Biochemist: The target is the late competence development protein ComFB from Volucribacter.

Target sequence: MWLQDTIINGLSRLIVLRLQNCPPEDAVELTVKVWLEAITFKFPHLEEKLDRKRIEQAFLKLCCECERFPTPSMLIERMPPREIIALPEQEWTEQDRQKAIENIQKLQGILKKCTKATNVKR

Starting nanobody, numbered sequentially: QVQLQESGGGLVQAGGSLRLSCAASGSTSDIIIYGWYRQAPGKEREFVAAIFVIGYTSYADSVKGRFTISRDNAKNTVYLQMNSLKPEDTAVYYCAVQTLFSITFNYWGQGTQVTVSS

Predicted complex (target, then binder):
């Protein structure tokens, strides 16, 4: 399930940061379940093509902004709006993968320079 | 900077087993996923298995039930136990990691050859 995998990836990033109130190891499975339930309750109609990147971006913002382990509502607040998809579903080419890698590397440069949310107003 | 070293590859008969190891060194504290990929001659590199540092695992459908990924937290080492090997498992196997500041696998080992004879 794409949403659970996206949440697991995002929580792995937050846990590696060793933030205050980080869940103990034996509570991680419950934390994943609670986050999945909260997000699906708020957004019952998420679609991978429209929403995976929105959620990924929100987790990266949390990594830059939080000093304490965040709540699901803090993720939701940081989700950008959906992008308009103009083309039908297509398989990724190697050129598409390289472009995606370049865009991700550009975003990582922005996040590396991020000291707090004040520099990301746009 | 993360360096990855695979070991444990070799030649094995169909139905046999191998265990691959991947030792990570360098700046390992921000690794969030260890993964195994493979590439057969003339084919695209494909996902095999992954383990998140929070304990979750994922497997390609072609290897479920036969392969097991595990991690030794104390040694920054990940393992791939490969059982019931088939000739179609023949490939170069690559260890890879994803770190905190990447949303893709951004460090790769040099690979280890696995050859399964019929």
């Amino acid at each position: 399930m794409w949403l659970q995998d996206t949440i697991i990836n995002g929580l792995s990033r937050l846990i590696v940061l060793r933030l205050q109130n980080c869940p103990p190891e034996d509570a991680v499975e419950l934390t994943v379940k609670v986050w999945l339930e909260a997000i699906t309750f708020k957004f019952p109609h998420l679609e991978e093509k429209l929403d995976r990147k929105r959620i990924e971006q929100a987790f990266l913002k949390l990594c830059c902004e939080c000093e304490r382990f965040p709540t699901p509502s803090m993720l939701i607040e940081r989700m950008p709006p959906r992008e308009i998809i103009a083309l039908p579903e297509q398989e990724w080419t190697e050129q598409d993968r390289q472009k995606a890698i370049e865009n991700i590397q550009k975003l990582q440069g922005i996040l590396k320079k991020c000291t707090k949310a004040t520099n990301v107003k746009r | 900077q993360v360096q990855l070293q695979e070991s444990g590859g070799g030649l094995v008969q169909a139905g046999g087993s191998l265990r691959l190891s991947c030792a990570a060194s360098g700046s390992t504290s921000d690794i969030i996923i260890y993964g195994w990929y493979r590439q057969a001659p003339g084919k695209e590199r494909e996902f095999v298995a992954a383990i998140f540092v929070i304990g979750y695992t994922s497997y390609a459908d072609s290897v479920k039930g036969r392969f097991t990924i595990s991690r030794d937290n104390a040694k920054n080492t990940v393992y791939l136990q490969m059982n019931s090997l088939k000739p179609e498992d023949t490939a170069v196997y690559y260890c890879a990691v994803q770190t905190l500041f990447s949303i893709t696998f951004n460090y790769w080992g040099q690979g280890t050859q696995v050859t399964v004879s019929s």

Structural biologist: All the structures and binding effects here are computed predictions, not laboratory measurements.

Biochemist: Tell me whether swapping the binder's phenylalanine 52 to tyrosine and isoleucine 103 to leucine gains or loses affinity.

Structural biologist: The variant gains predicted affinity and becomes the running best. In CDR2, Tyr52 rests against the target's Ile8 and Asn9, as phenylalanine does. In CDR3, Ile103 only grazes the target, whereas Leu103 settles against its Glu56 and Leu60. The binder's Gln98 also gains a hydrogen bond to target Arg13, and its Phe101 reaches target Cys63, though its Ile54 leaves target Ile8. With the swaps made together, neither can take the credit.

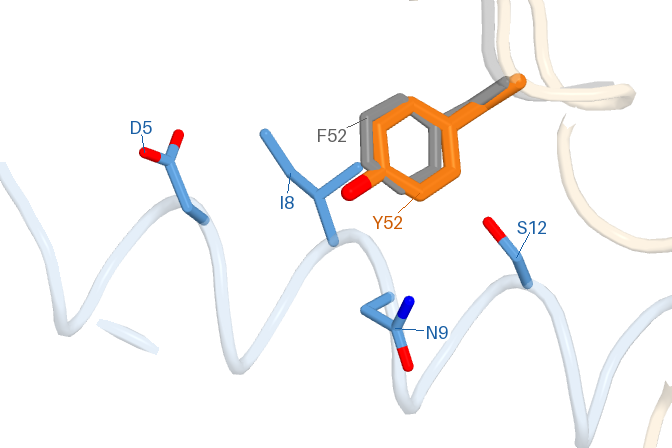
Phenylalanine 52 to tyrosine, with the old side chain gray, the new one orange, and target Asp5, Ile8, Asn9 and Ser12 blue. In every panel, a dashed line is a polar contact in that particular model; the text goes by what most predictions agree on, which may be fewer bonds.

Biochemist: Can you tell me whether tyrosine 56 to asparagine damages the interface?

Structural biologist: Yes, predicted binding suffers, so Tyr56 stays. This CDR2 ring covers the target's Ile8 and Val32, while asparagine keeps only Ile8. The binder's Ile54 regains Ile8, but a short polar side chain is probably a poor cover for this hydrophobic patch.

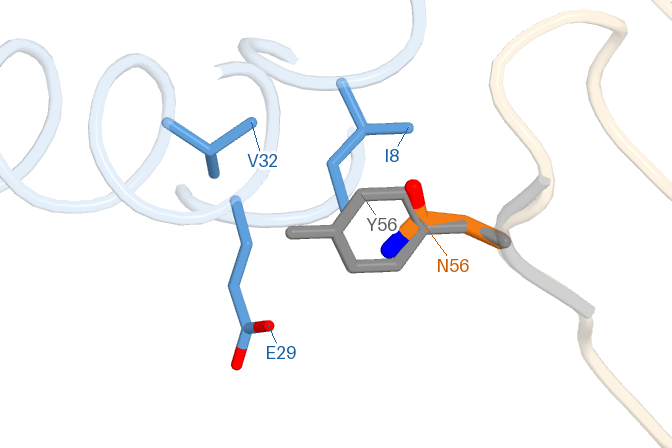
Tyrosine 56 to asparagine, with target Ile8, Glu29 and Val32.

Biochemist: Does serine 102 to tyrosine make the nanobody bind better?

Structural biologist: No, predicted binding stays about the same, and the swap is dropped. Either residue at this CDR3 position hydrogen-bonds to the target's Arg13 through its backbone. The ring adds no contact, so the side chain seems to matter little.

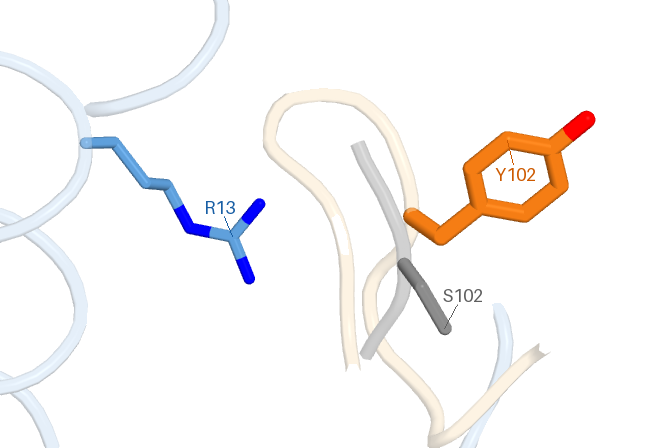
Serine 102 to tyrosine, with target Arg13.

Biochemist: Could leucine 100 to serine weaken the interaction?

Structural biologist: Yes, it is predicted to weaken it greatly, so Leu100 stays. This CDR3 leucine lies against the target's Arg13 and Leu17. Serine keeps the backbone hydrogen bond and some contact with Arg13 but loses Leu17, and the binder's Gln98 lets go of Arg13. Here the side chain does seem to matter, probably because it buries hydrophobic surface.

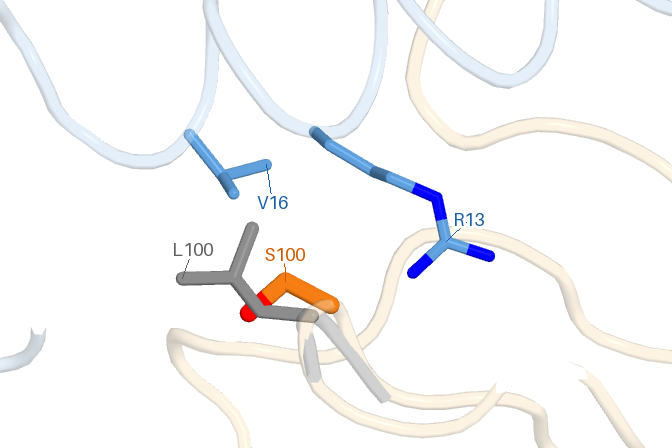
Leucine 100 to serine, with target Arg13 and Val16 and the old binder laid onto the new pose.

Biochemist: Tell me whether leucine 103 to threonine gains or loses affinity.

Structural biologist: Neither; predicted affinity is about unchanged, and the running best keeps leucine. Its close fit against the target's Glu56 and Leu60 gives way to light brushes with those residues and Arg13. The hydrogen bond from binder Gln98 to Arg13 goes too. Apparently both are dispensable here.

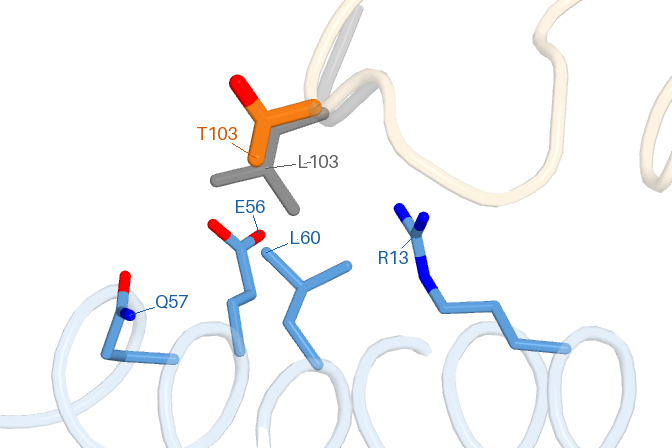
Leucine 103 to threonine, with target Arg13, Glu56, Gln57 and Leu60.

Biochemist: Would phenylalanine 101 to histidine, together with leucine 103 to threonine, damage the interface?

Structural biologist: Yes, predicted binding suffers badly, and neither swap is kept. Phe101, in CDR3, sits against the target's Cys63 and Cys64, whereas histidine leaves both and only skims Arg13. Thr103 again makes just glancing contacts. Since threonine alone is tolerated, histidine is the likely cause, perhaps because its smaller, more polar ring suits the fairly nonpolar cysteines poorly.

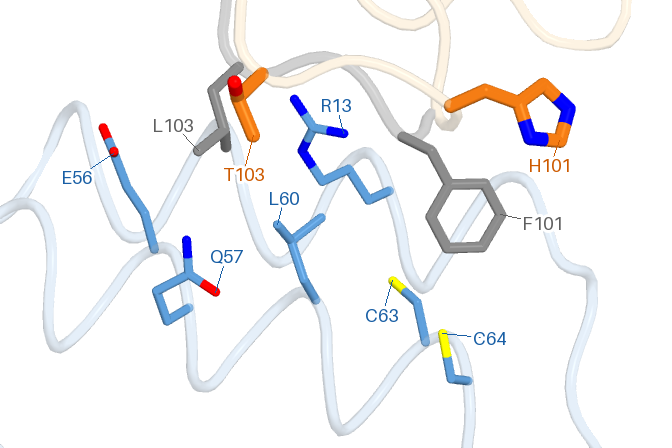
Phenylalanine 101 to histidine and leucine 103 to threonine, with target Arg13, Glu56, Gln57, Leu60, Cys63 and Cys64.

Biochemist: Does serine 29 to aspartate improve binding?

Structural biologist: No, modelled binding is about the same, so Ser29 remains. Both side chains at this CDR1 position merely brush the target's Val16. The new negative charge finds no partner at what looks like the rim of the interface.

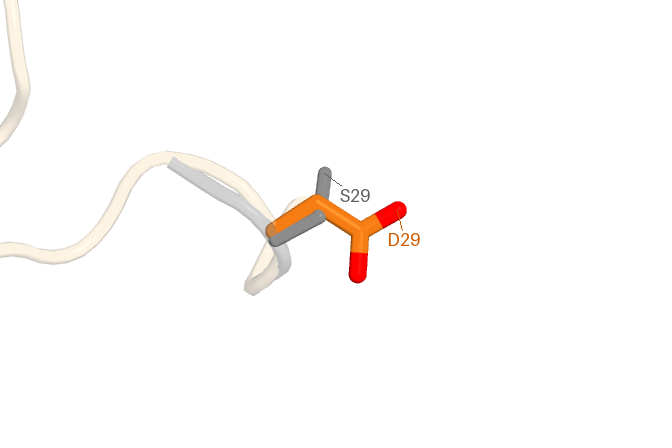
Serine 29 to aspartate, with the old binder laid onto the new pose and no target residue close enough to draw.

Biochemist: Could isoleucine 31 to leucine, with glutamine 98 to lysine, weaken the interaction?

Structural biologist: Yes, the pair is expected to weaken it and is not carried forward. In CDR1, either residue at 31 only grazes the target's Val16. In CDR3, Gln98 hydrogen-bonds to the target's Asn9 and Arg13, while lysine loses both bonds and puts a positive charge near that arginine. The binder's Ile54 regains target Ile8. The lost bonds and repulsion make lysine the likelier cause, though no variant separates the swaps.

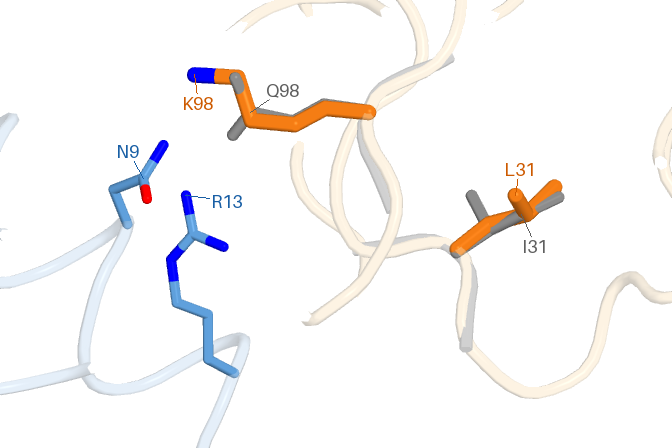
Glutamine 98 to lysine and isoleucine 31 to leucine, with target Asn9 and Arg13.

Biochemist: Tell me whether phenylalanine 101 to tyrosine gains or loses affinity.

Structural biologist: Neither; computed affinity holds about level, and the swap is left out. Phenylalanine's close contact with the target's Cys63 and Cys64 becomes a scatter of light touches on those two, Arg13, Leu17 and Leu60. Unlike histidine, tyrosine stays within reach of the cysteines, which may be enough.

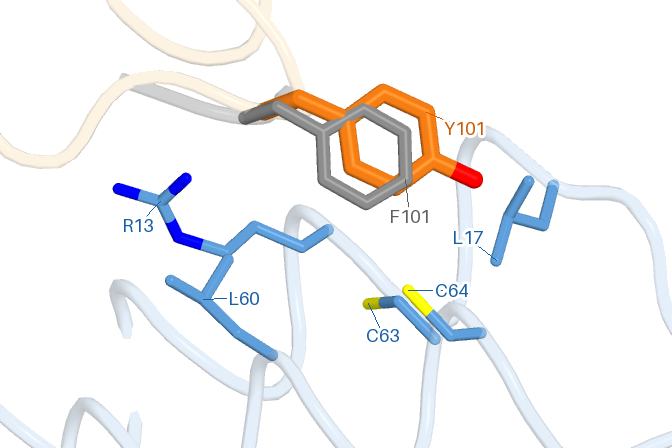
Phenylalanine 101 to tyrosine, with target Arg13, Leu17, Leu60, Cys63 and Cys64.

Biochemist: Can you tell me whether phenylalanine 101 to tryptophan damages the interface?

Structural biologist: No, it is predicted to benefit binding, and this variant becomes the running best. Trp101 lies against the same target cysteines, 63 and 64, while the binder's Gln98 loses its bond to target Arg13. Those contacts alone don't explain the gain. The larger ring system may bury more surface, which would fit histidine faring worst here.

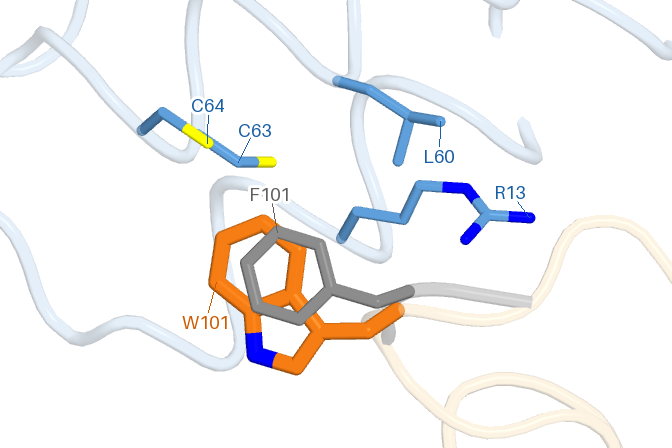
Phenylalanine 101 to tryptophan, with target Arg13, Leu60, Cys63 and Cys64.

Biochemist: Does isoleucine 54 to threonine make it bind better?

Structural biologist: No, it binds worse in the prediction, so Ile54 stays. This CDR2 residue nestles among the target's Ser12, Ile15 and Val28. Threonine loses Ile15, and the binder's Leu100 slips off target Val16. Both side chains are beta-branched, so the site probably needs isoleucine's extra length and hydrophobicity.

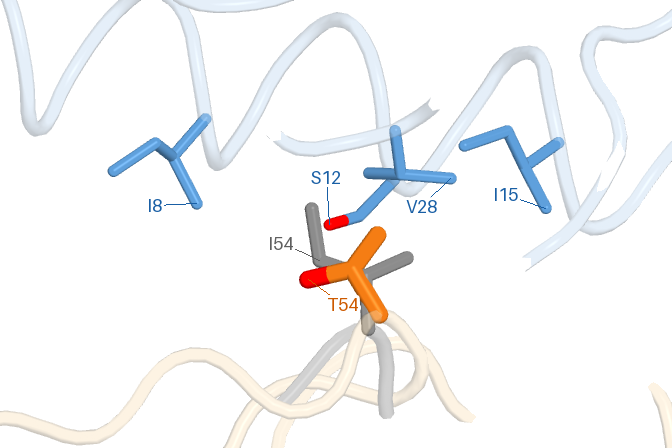
Isoleucine 54 to threonine, with target Ile8, Ser12, Ile15 and Val28.

Biochemist: Could threonine 104 to glutamate weaken the interaction?

Structural biologist: Unlikely; predicted binding stays similar, and Thr104 is retained. Neither residue at this CDR3 position makes lasting contact with the target, so the charge presumably has nothing to act on.

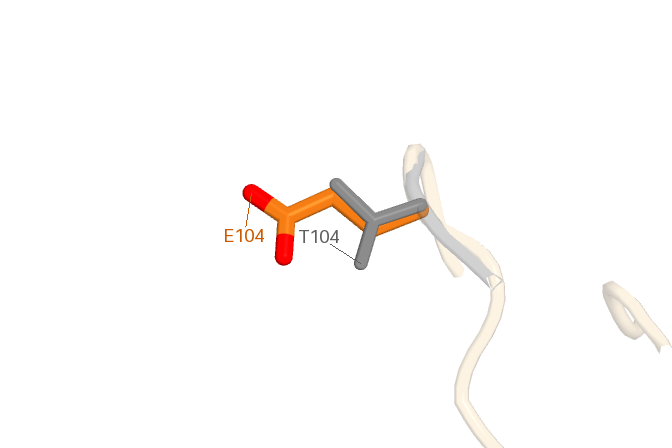
Threonine 104 to glutamate, with the old binder laid onto the new pose and no target residue near enough to show.

Biochemist: Tell me whether leucine 103 to valine gains or loses affinity.

Structural biologist: Neither; predicted affinity is much the same, so Leu103 remains. Valine gives up the snug contact with the target's Glu56 and Leu60, and only skims Leu60 and Arg13. As with threonine, a shorter side chain seems to cost little here.

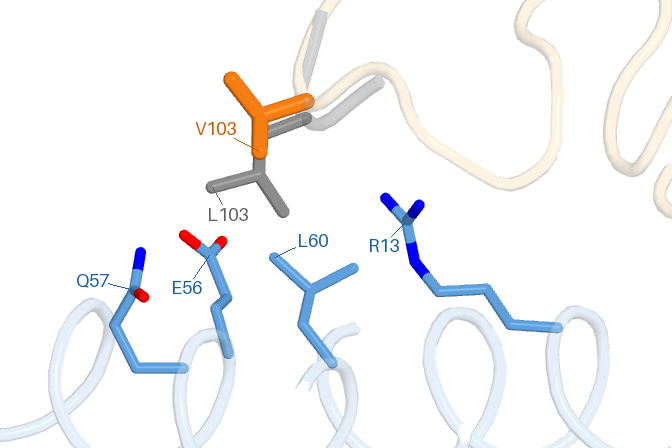
Leucine 103 to valine, with target Arg13, Glu56, Gln57 and Leu60.

Biochemist: Would tyrosine 52 to leucine damage the interface?

Structural biologist: Yes, modelled binding suffers severely, and Tyr52 stays. Its ring spans the target's Ile8 and Asn9, whereas leucine holds only Ile8. The binder's Leu100 also loses target Val16. Hydrophobicity alone seems insufficient, and a broad, flat ring probably fits this helix face better.

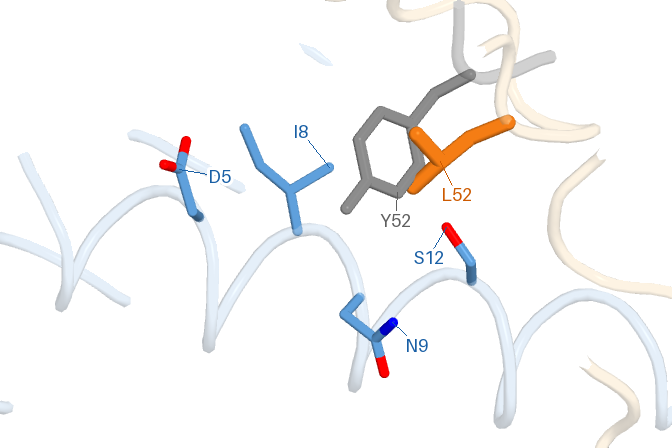
Tyrosine 52 to leucine, with target Asp5, Ile8, Asn9 and Ser12.

Biochemist: Does changing tyrosine 52 back to phenylalanine improve binding?

Structural biologist: No, predicted binding stays about the same, and the running best keeps tyrosine. Both rings contact the target's Ile8 and Asn9. Taken with the leucine result, this suggests that the ring matters and the hydroxyl adds little in this variant's setting.

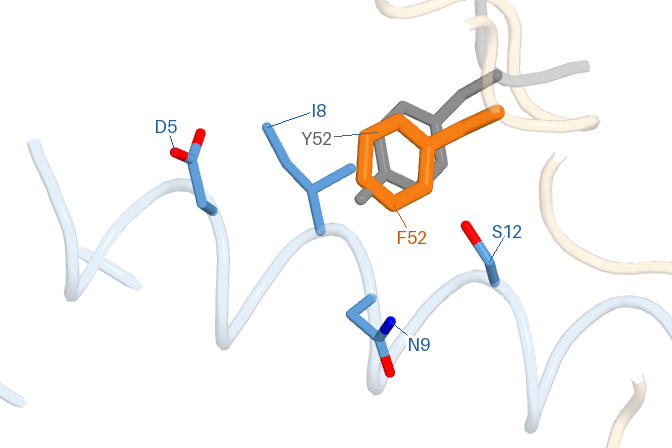
Tyrosine 52 to phenylalanine, with target Asp5, Ile8, Asn9 and Ser12.

Biochemist: Could serine 58 to tyrosine weaken the interaction?

Structural biologist: Unlikely; it is predicted to strengthen it, and the swap joins the running best. Ser58, in CDR2, has no consistent contact with the target, but tyrosine reaches its Asp5, leaning against it and forming a hydrogen bond. The binder's Tyr52 also gains a hydrogen bond to target Asn9 and contact with Ser12, and its Gln98 recovers the bond to Arg13. The longer side chain probably extends the interface and may steady the neighbouring contacts.

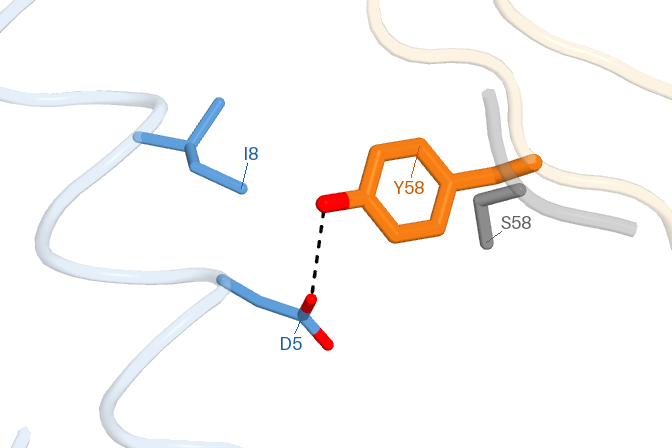
Serine 58 to tyrosine, with target Asp5 and Ile8.

Biochemist: Which design is best overall?

Structural biologist: That last variant, which carries phenylalanine 52 to tyrosine, serine 58 to tyrosine, phenylalanine 101 to tryptophan and isoleucine 103 to leucine. It is predicted to bind far better than the start, and its interface is modelled with confidence.

Final sequence: QVQLQESGGGLVQAGGSLRLSCAASGSTSDIIIYGWYRQAPGKEREFVAAIYVIGYTYYADSVKGRFTISRDNAKNTVYLQMNSLKPEDTAVYYCAVQTLWSLTFNYWGQGTQVTVSS

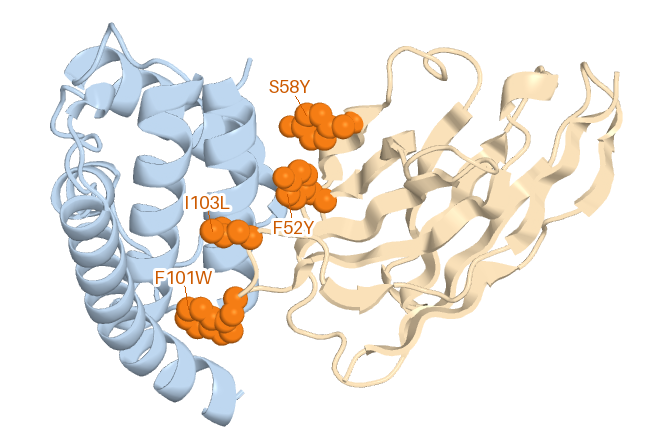
The whole final complex, with the target pale blue, the binder pale orange and the side chains that differ from the start as orange spheres.

Biochemist: So what does this target want from a binder?

Structural biologist: The predictions favor large hydrophobic and aromatic side chains against its helices. In CDR2, that means an aromatic ring at 52 over the target's Ile8 and Asn9, isoleucine at 54 reaching Ile15 and Val28, tyrosine at 56 covering Ile8 and Val32, and tyrosine at 58 bonding to Asp5.

In CDR3, they favor leucine at 100 against the target's Arg13, Val16 and Leu17, and a large aromatic at 101 on Cys63 and Cys64. Tryptophan does best there, and also meets target Thr118 in the final model. Neutral glutamine at 98 suits the target's Asn9 and Arg13, and that arginine also bonds to the binder's backbone at 100 and 102. The binder's Ile32 contacts target Ser12, Arg13 and Val16, but no variant tests it.

Binder positions 29, 102, 103 and 104 tolerate the swaps tried. The predictions argue against smaller, polar residues at 54, 56, 100 and probably 101, against losing the ring at 52, and, less certainly, against a positive charge at 98 beside the target's Arg13.